# Building a Nanobody Interface on Archaeal Rpo11

The target is Rpo11, a subunit of the archaeal DNA-directed RNA polymerase.

Target sequence: MHINVIEDETKSFIAEFEDTDRSVVELIREKLADNKDVEFSSIERDHPEAKSMRLVVKSSKNAKSIVLKAIDDLQDEIKEISSQIPKK

Starting nanobody sequence: EVQLVESGGGVVQPGGSLRLSCAASGSTSSLSVRAWYRQAPGKQRELVALILPTGSTESADSVKGRFTISRVNAKDTVYLQMNSLRPEDTALYYCYMLSFGSSGSLKYWGQGTLVTVSS

The two are predicted to dock like this:
Amino acid sequence: MHINVIEDETKSFIAEFEDTDRSVVELIREKLADNKDVEFSSIERDHPEAKSMRLVVKSSKNAKSIVLKAIDDLQDEIKEISSQIPKK
Amino acid sequence: EVQLVESGGGVVQPGGSLRLSCAASGSTSSLSVRAWYRQAPGKQRELVALILPTGSTESADSVKGRFTISRVNAKDTVYLQMNSLRPEDTALYYCYMLSFGSSGSLKYWGQGTLVTVSS
Repeated sequence: MHINVIEDETKSFIAEFEDTDRSVVELIREKLADNKDVEFSSIERDHPEAKSMRLVVKSSKNAKSIVLKAIDDLQDEIKEISSQIPKK
Repeated sequence: EVQLVESGGGVVQPGGSLRLSCAASGSTSSLSVRAWYRQAPGKQRELVALILPTGSTESADSVKGRFTISRVNAKDTVYLQMNSLRPEDTALYYCYMLSFGSSGSLKYWGQGTLVTVSS
């Protein structure tokens, strides 16, 4: 997952995701959509065949912090189940 | 609300194969983690295999090369193909779904399907 920060304002955060599965970016957007402090979240592409996806977030509080927490929470939730796999 | 229903359990000889199915109904999403757990008599429940929303899979070392998890999102169904079955694979098998939301994750369990590998 490669993330390019396009905009980092107090209440506006835009990041471009490269070499990232669409389902991962969609999960981040869905977590943001359920957050009461997020006023707007969307995934944008320059054209239908673009390999990168742009996450656009507008919020009532610090947008970058909200996005970074959503990413961290997703990682922790997936790591918790993956850590249960028995290894010898 | 999501409900999970397993099927495909039964009695099989060592070396045999079974395919378990887990159908999800209700407010389902392809953006979930799906998994199979098992619990043998007198043992703790253990994670057998999982499949991520990306399609990536992980399996317990004891079943690698023998068990394969897969999903068909159009049917909201997950499968566990179990080959080269051994007596130690005898257990109650549960399907599991982890859905995501802003306030945390939602966890769903099936009722279980029994697999018996008898010598």

Every structure and every binding outcome described here was computed by a model, not measured in a laboratory; residues are numbered sequentially along each chain.

## Step 1. L50M + G101Y + G104W

The first mutations fell in two of the binder's loops. Leu50, in CDR2, packed against Ile81 and Ile85 of the target. In CDR3, the backbone of Gly101 hydrogen-bonded to target Lys31, while Gly104 lay only loosely near Lys31 and Glu77.

When introduced into this binder, L50M + G101Y + G104W was predicted to impair binding to the target. Met50 kept both isoleucines and added Ser82, but Tyr101 lost the hydrogen bond and, like Trp104, made only slight contact. Elsewhere, binder Tyr96 came away from Ile81 and Phe100 from Ile78. Two bulky aromatic side chains in place of glycines probably disturbed the CDR3 loop.

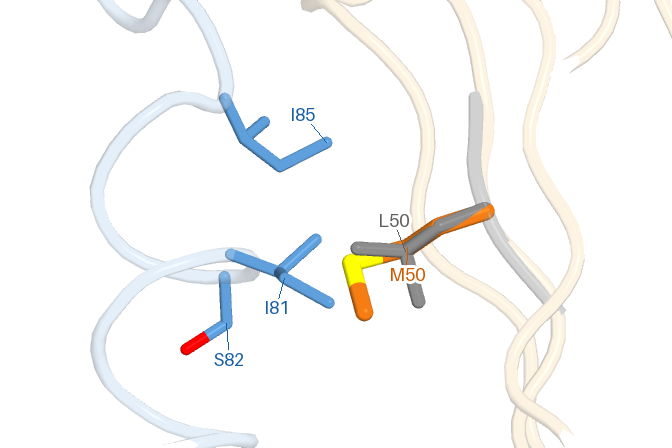
Close-up of L50M, with the old side chain in gray, the new one in orange and target residues Ile81, Ser82 and Ile85 in blue. Dashes in these pictures mark polar contacts in a single prediction; a bond that most other predictions lack is treated as absent in the text.

## Step 2. E58Q + S103R

The parent sequence was still the starting design. Its Glu58, at the end of CDR2, packed on target Ile85. Ser103, in CDR3, had no lasting contact with the target.

Predicted binding verdict, E58Q + S103R in the binder: steady, with no clear difference from the parent, which was kept. Gln58 still packed on Ile85 and gained a hydrogen bond to target Ser82, while Arg103 found no partner. Glutamine is close to glutamate in size and remains polar, which may be why the exchange was tolerated.

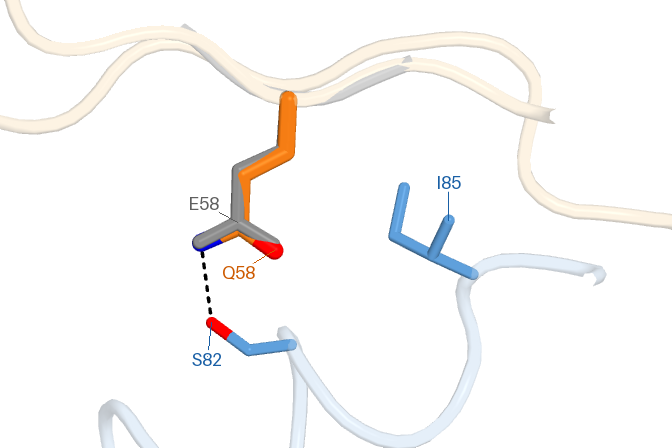
Close-up of E58Q, with target residues Ser82 and Ile85.

## Step 3. A35P + F100L + S102N

Ala35, in CDR1, only grazed target Ile81. Phe100, in CDR3, was far busier, packing on Leu27, Leu74, Glu77 and Ile78. Ser102 packed on Asp34 and Asn35, and its side chain hydrogen-bonded to the backbone of Asp34.

In the model, A35P + F100L + S102N seemed to diminish affinity, and by a large margin, so the parent sequence stayed. The prediction did not settle on a trustworthy placement, so no new contacts can be read. Proline is rigid and may have upset CDR1, but the three mutations were not separated.

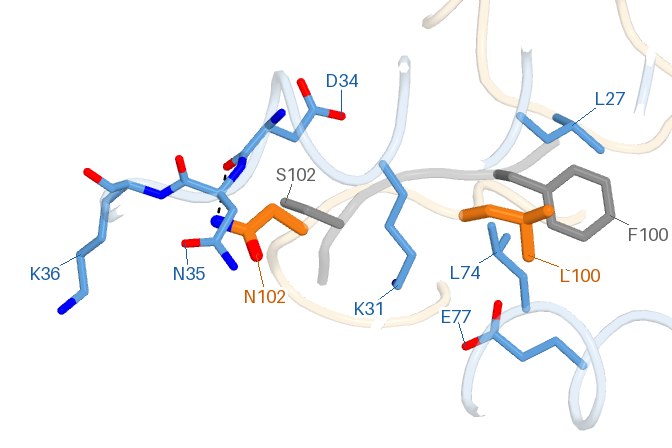
Close-up of F100L and S102N, with target residues Leu27, Lys31, Asp34, Asn35, Lys36, Leu74 and Glu77.

## Step 4. A35V + Y96W + S102W

Two of the same positions changed again, joined by Tyr96, a CDR3 residue that packed on target Ile81. As before, Ala35 touched Ile81 lightly and Ser102 held Asp34 and Asn35.

With A35V + Y96W + S102W made, binding to the target was predicted to be much poorer. The starting design remained the parent, and again the model offered no reliable arrangement of the two chains. All three side chains grew, and tryptophan is far larger than the serine that had fitted beside Asp34, so crowding is a plausible cause.

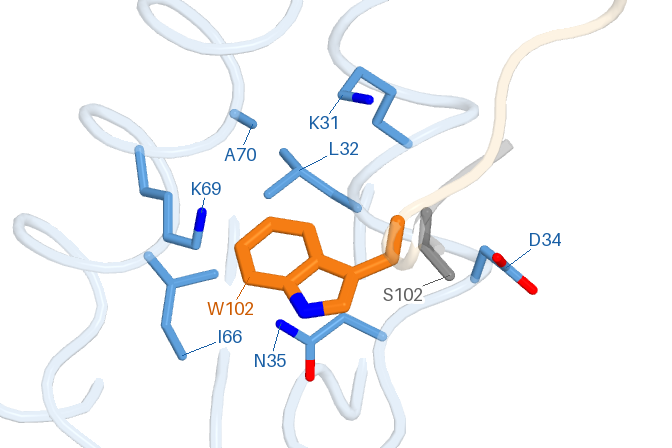
Close-up of S102W, with target residues Lys31, Leu32, Asp34, Asn35, Ile66, Lys69 and Ala70.

## Step 5. T54K + E58L

Both mutations were in CDR2. Thr54 packed on target Asp21, and Glu58 packed on Ile85.

The T54K + E58L variant showed far poorer binding in the prediction, and the parent sequence was unchanged. No dependable pose emerged. A positive lysine near Asp21 and a greasy leucine near Ile85 both look reasonable on paper, so the old contacts do not explain the failure.

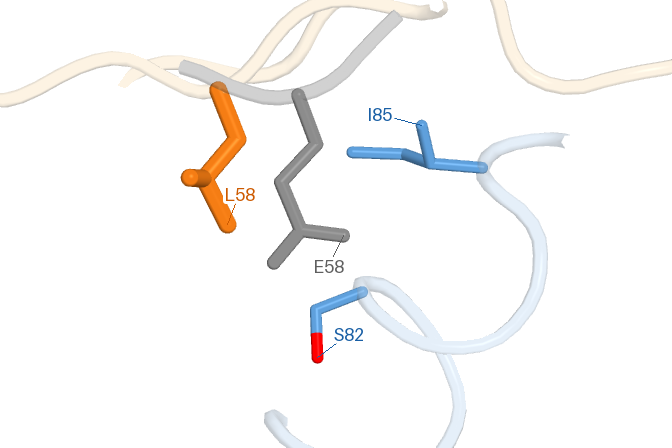
Close-up of E58L, with target residues Ser82 and Ile85.

## Step 6. T54D + F100L + G104K

Thr54 still packed on target Asp21, Phe100 on Leu27, Leu74, Glu77 and Ile78, and Gly104 lay near Lys31 and Glu77 without a firm hold.

When introduced into this binder, T54D + F100L + G104K was predicted to have no appreciable effect on binding to the target, so the parent was retained. Asp54 stayed against Asp21, and its backbone hydrogen-bonded to Ser23. Leu100 reached the same four residues as Phe100, whereas Lys104 touched nothing steadily. Leucine is also hydrophobic, which probably let it stand in for phenylalanine here.

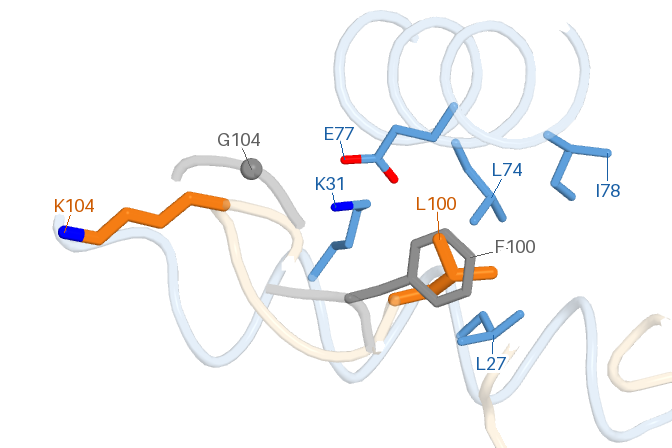
Close-up of F100L and G104K, with target residues Leu27, Lys31, Leu74, Glu77 and Ile78.

## Step 7. T54Y + Y96F + F100I

The same parent residues were in play: Thr54 on target Asp21, Tyr96 on Ile81, and Phe100 on Leu27, Leu74, Glu77 and Ile78.

Predicted binding verdict, T54Y + Y96F + F100I in the binder: improved. The triple mutant became the new parent sequence. Tyr54 packed on Arg22, Ser23 and Glu26, with a backbone hydrogen bond to Ser23. Phe96 kept Ile81, and Ile100 moved to Leu27, Glu30 and Lys31. The larger surface of Tyr54 probably helped, though its share cannot be separated from the others.

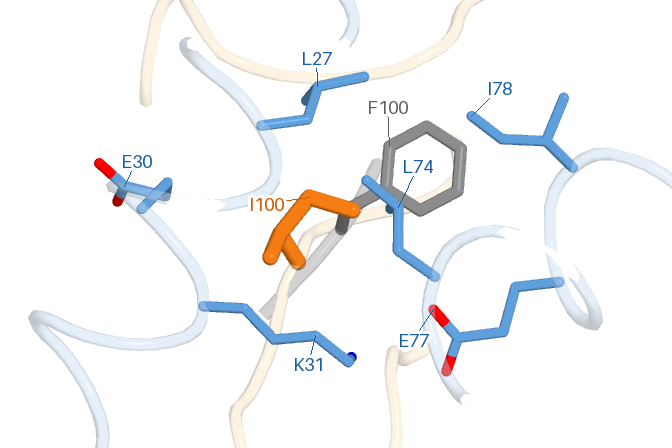
Close-up of F100I, with target residues Leu27, Glu30, Lys31, Leu74, Glu77 and Ile78.

## Step 8. L31R + L50F + L98F

In the new parent, Leu31 of CDR1 packed on target Glu26 and Glu30, Leu50 on Ser82 and Ile85, and Leu98 of CDR3 on Ile81.

In the model, L31R + L50F + L98F seemed to diminish affinity severely, and the parent from step 7 was kept. Arg31 retained only Glu30. Phe50 held Ser82 and Ile85 and added Ile81, but Phe98 left Ile81 for Glu77. Binder Ser105 also lost its hydrogen bonds to Lys31 and Glu77. The bulkier Phe98 may have displaced part of CDR3.

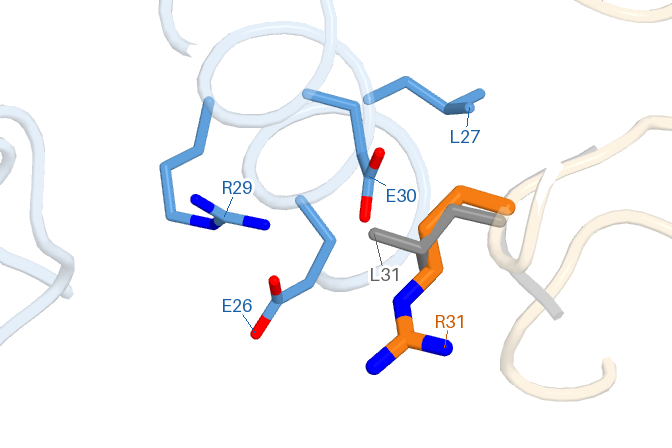
Close-up of L31R, with target residues Glu26, Leu27, Arg29 and Glu30.

## Step 9. Y54E + S102G

Tyr54 covered target Arg22, Ser23 and Glu26, and its backbone hydrogen-bonded to Ser23. Ser102 packed on Asp34 and Asn35 and made several hydrogen bonds to Asp34, through both its backbone and its side chain.

With Y54E + S102G made, binding to the target was predicted to be poorer, so the parent stayed. Glu54 kept the backbone bond to Ser23 but packed only on Asp21, a residue of like charge. Gly102 merely brushed Glu30, Lys31 and Asp34. Glycine has no side chain with which to replace serine's hydrogen bonding, a likely part of the loss.

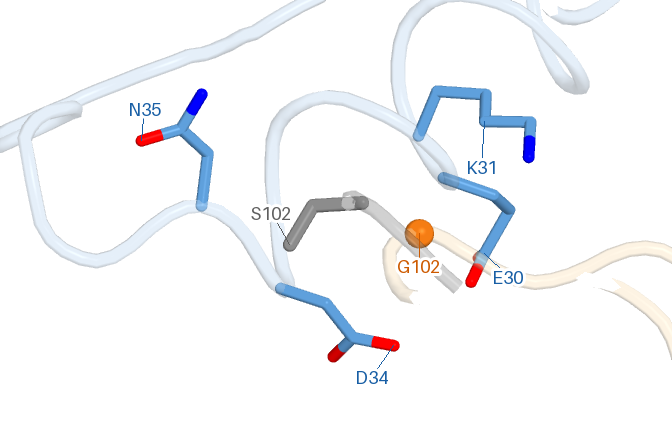
Close-up of S102G, with target residues Glu30, Lys31, Asp34 and Asn35.

## Step 10. L98S + K107D

Both mutations were in CDR3. Leu98 packed on target Ile81, and Lys107 formed a salt bridge with Glu80.

The L98S + K107D variant showed far poorer binding in the prediction, leaving the step 7 design as parent. No convincing pose was returned. Aspartate carries the same charge as Glu80, so a favorable pairing probably became a repulsive one, although L98S may have contributed too.

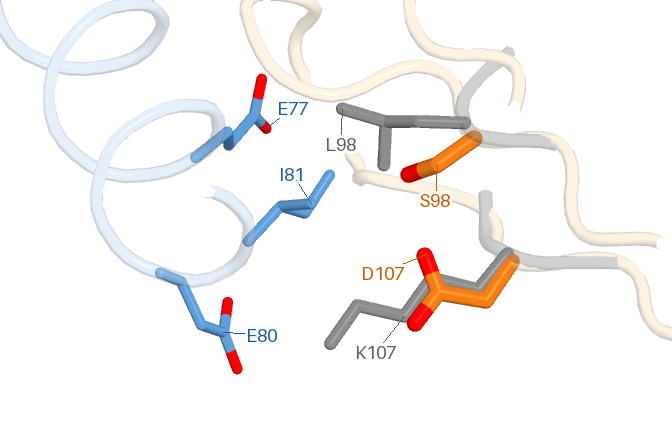
Close-up of L98S and K107D, with the variant laid onto the earlier design's pose beside target residues Glu77, Glu80 and Ile81.

## Step 11. E58D + G104S

In this parent, Glu58 packed on target Ile85 and also formed a salt bridge with Lys87. Gly104 lay close to Glu77 without real contact.

When introduced into this binder, E58D + G104S was predicted to improve binding to the target, and the pair was carried forward. Asp58 preserved both contacts, Ser104 still made only slight contact with Glu77, and the backbone of binder Ser59 gained a hydrogen bond to Lys87. Keeping the negative charge opposite Lys87 probably mattered, but the contacts only partly account for the gain.

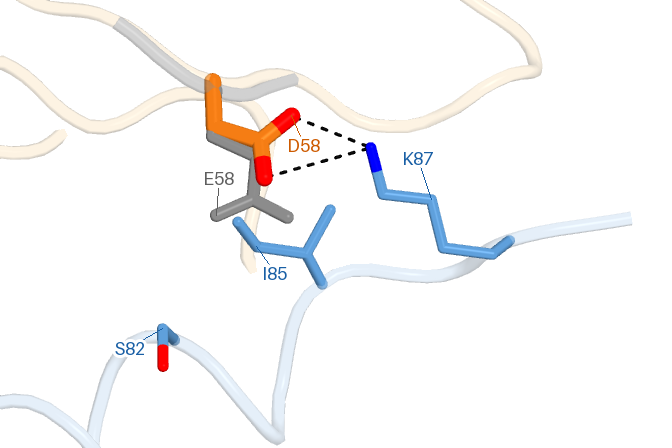
Close-up of E58D, with target residues Ser82, Ile85 and Lys87.

## Step 12. L31V + S59Y

Leu31 now packed on target Glu26, Leu27 and Glu30, with a backbone hydrogen bond to Glu30. The backbone of Ser59 hydrogen-bonded to Lys87.

Predicted binding verdict, L31V + S59Y in the binder: improved. This double mutant became the parent sequence. Val31 packed on the same three residues but lost its backbone bond, while binder Ser29 gained a hydrogen bond to Glu30. Val33 now reached Leu27, and Pro53 reached Ser23. Tyr59 kept the backbone bond to Lys87. The smaller valine may have let its neighbors settle closer.

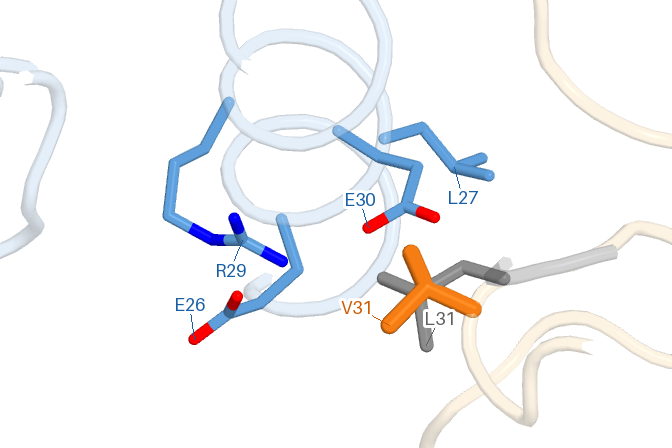
Close-up of L31V, with target residues Glu26, Leu27, Arg29 and Glu30.

## Step 13. Y54R + D58S

Tyr54 packed on target Arg22, Ser23 and Glu26, with its backbone bonded to Ser23. Asp58 packed on Ile85 and paired with Lys87.

In the model, Y54R + D58S seemed to diminish affinity greatly, so the step 12 design remained the parent. Arg54 kept its neighbors and gained a salt bridge with Glu26, but sat near the like-charged Arg22. Ser58 barely reached Ile85 and had no charge to offer Lys87; losing that salt bridge probably hurt.

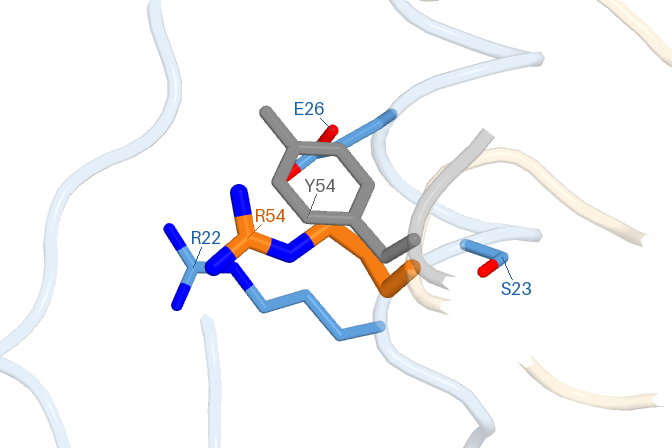
Close-up of Y54R, with target residues Arg22, Ser23 and Glu26.

## Step 14. I100T + S102T

Ile100 packed on target Leu27, Glu30 and Lys31. Ser102 packed on Asp34 and Asn35 and hydrogen-bonded to Asp34 through backbone and side chain.

With I100T + S102T made, binding to the target was predicted to be much poorer, and the parent was kept. Thr100 and Thr102 were left with only faint contacts, and the hydrogen bonds to Asp34 disappeared. Threonine is less hydrophobic than isoleucine, which probably weakened the hold on Leu27.

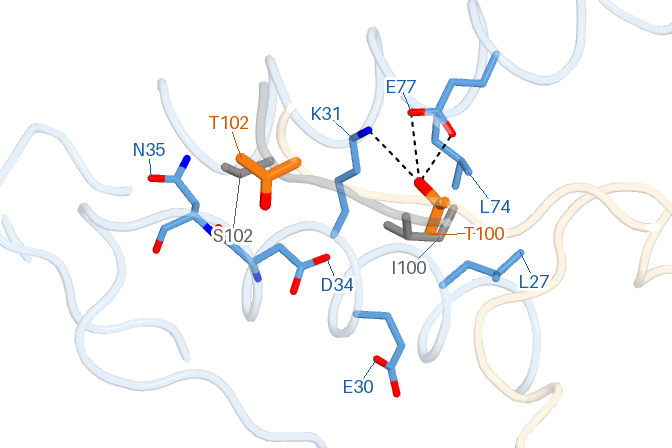
Close-up of I100T and S102T, with target residues Leu27, Glu30, Lys31, Asp34, Asn35, Leu74 and Glu77.

## Step 15. L52R + P53L + L98P

In CDR2, Leu52 packed on target Ser23, and Pro53 on Ser23 and Leu27. In CDR3, Leu98 packed on Ile81.

The L52R + P53L + L98P variant showed far poorer binding in the prediction, and the parent again stood. The model could not place the binder with confidence. Proline's rigidity at position 98 may have distorted CDR3, but any of the three could be responsible.

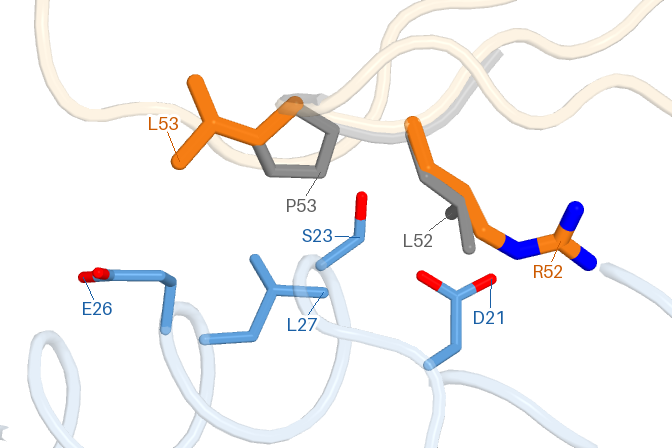
Close-up of L52R and P53L, with the variant laid onto the earlier design's pose beside target residues Asp21, Ser23, Glu26 and Leu27.

## Step 16. S29N + L50R + Y59T

Ser29, in CDR1, hydrogen-bonded to target Glu30. Leu50 packed on Ile85, and the backbone of Tyr59 hydrogen-bonded to Lys87.

When introduced into this binder, S29N + L50R + Y59T was predicted to impair binding to the target severely, so the parent was not replaced. The binder shifted on the target. Asn29 only skimmed Glu30, Arg50 packed on Ile81 instead of Ile85, and Thr59 lost its contact. A charged arginine probably suited this hydrophobic patch poorly.

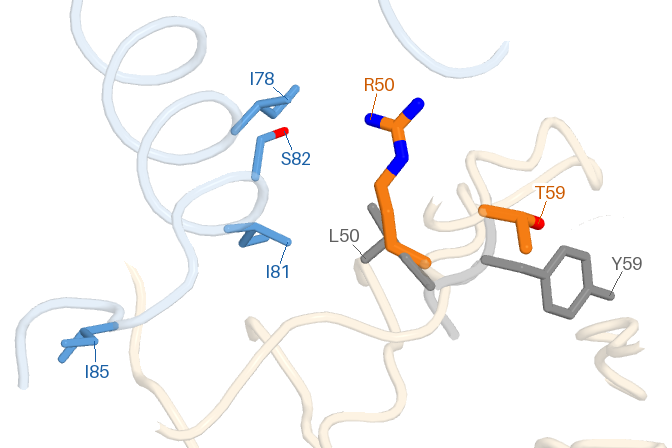
Close-up of L50R and Y59T, with target residues Ile78, Ile81, Ser82 and Ile85.

## The best design

The overall best was the design from step 12, predicted to bind far better than the start. It carried L31V + T54Y + E58D + S59Y + Y96F + F100I + G104S.

Final nanobody sequence: EVQLVESGGGVVQPGGSLRLSCAASGSTSSVSVRAWYRQAPGKQRELVALILPYGSTDYADSVKGRFTISRVNAKDTVYLQMNSLRPEDTALYYCFMLSIGSSSSLKYWGQGTLVTVSS

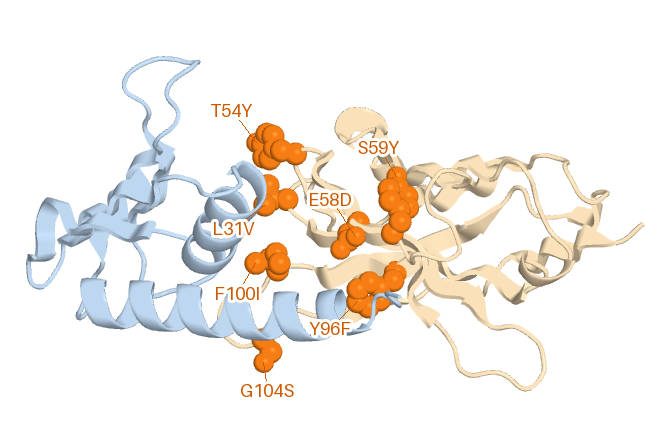
The whole final complex, with the target in pale blue, the binder in pale orange and the side chains that differ from the start as orange spheres.

## What this target wants from a binder

The predictions favor hydrophobic side chains facing the target's Leu27, Ile81 and Ile85. Binder positions 50, 96 and 98 serve the two isoleucines. Leucine stayed at 50 and 98, where every variant tried accompanied a loss, and phenylalanine replaced tyrosine at 96. Position 100 favors a hydrophobic residue: leucine was tolerated in one combination, isoleucine belonged to an improved one, and threonine to a much poorer one. Valine at 31 also came with a gain.

Around these contacts, polarity and charge need matching. Position 58 appears to want a negative charge for target Lys87; aspartate served well, although glutamine was tolerated before that salt bridge had formed. Lys107 is best left to face Glu80. Ser102 seems worth keeping for Asp34, since asparagine, tryptophan, glycine and threonine all appeared in losing combinations. At 54, tyrosine is favored over the charged residues tried, of which only aspartate avoided a loss.

What to avoid, then, is a charge placed in the isoleucine patch, a like charge set against Glu80, and added bulk or proline in CDR3 where the loop already fits. Because nearly every step changed several residues at once, these remain leanings of the model rather than proven rules for single positions.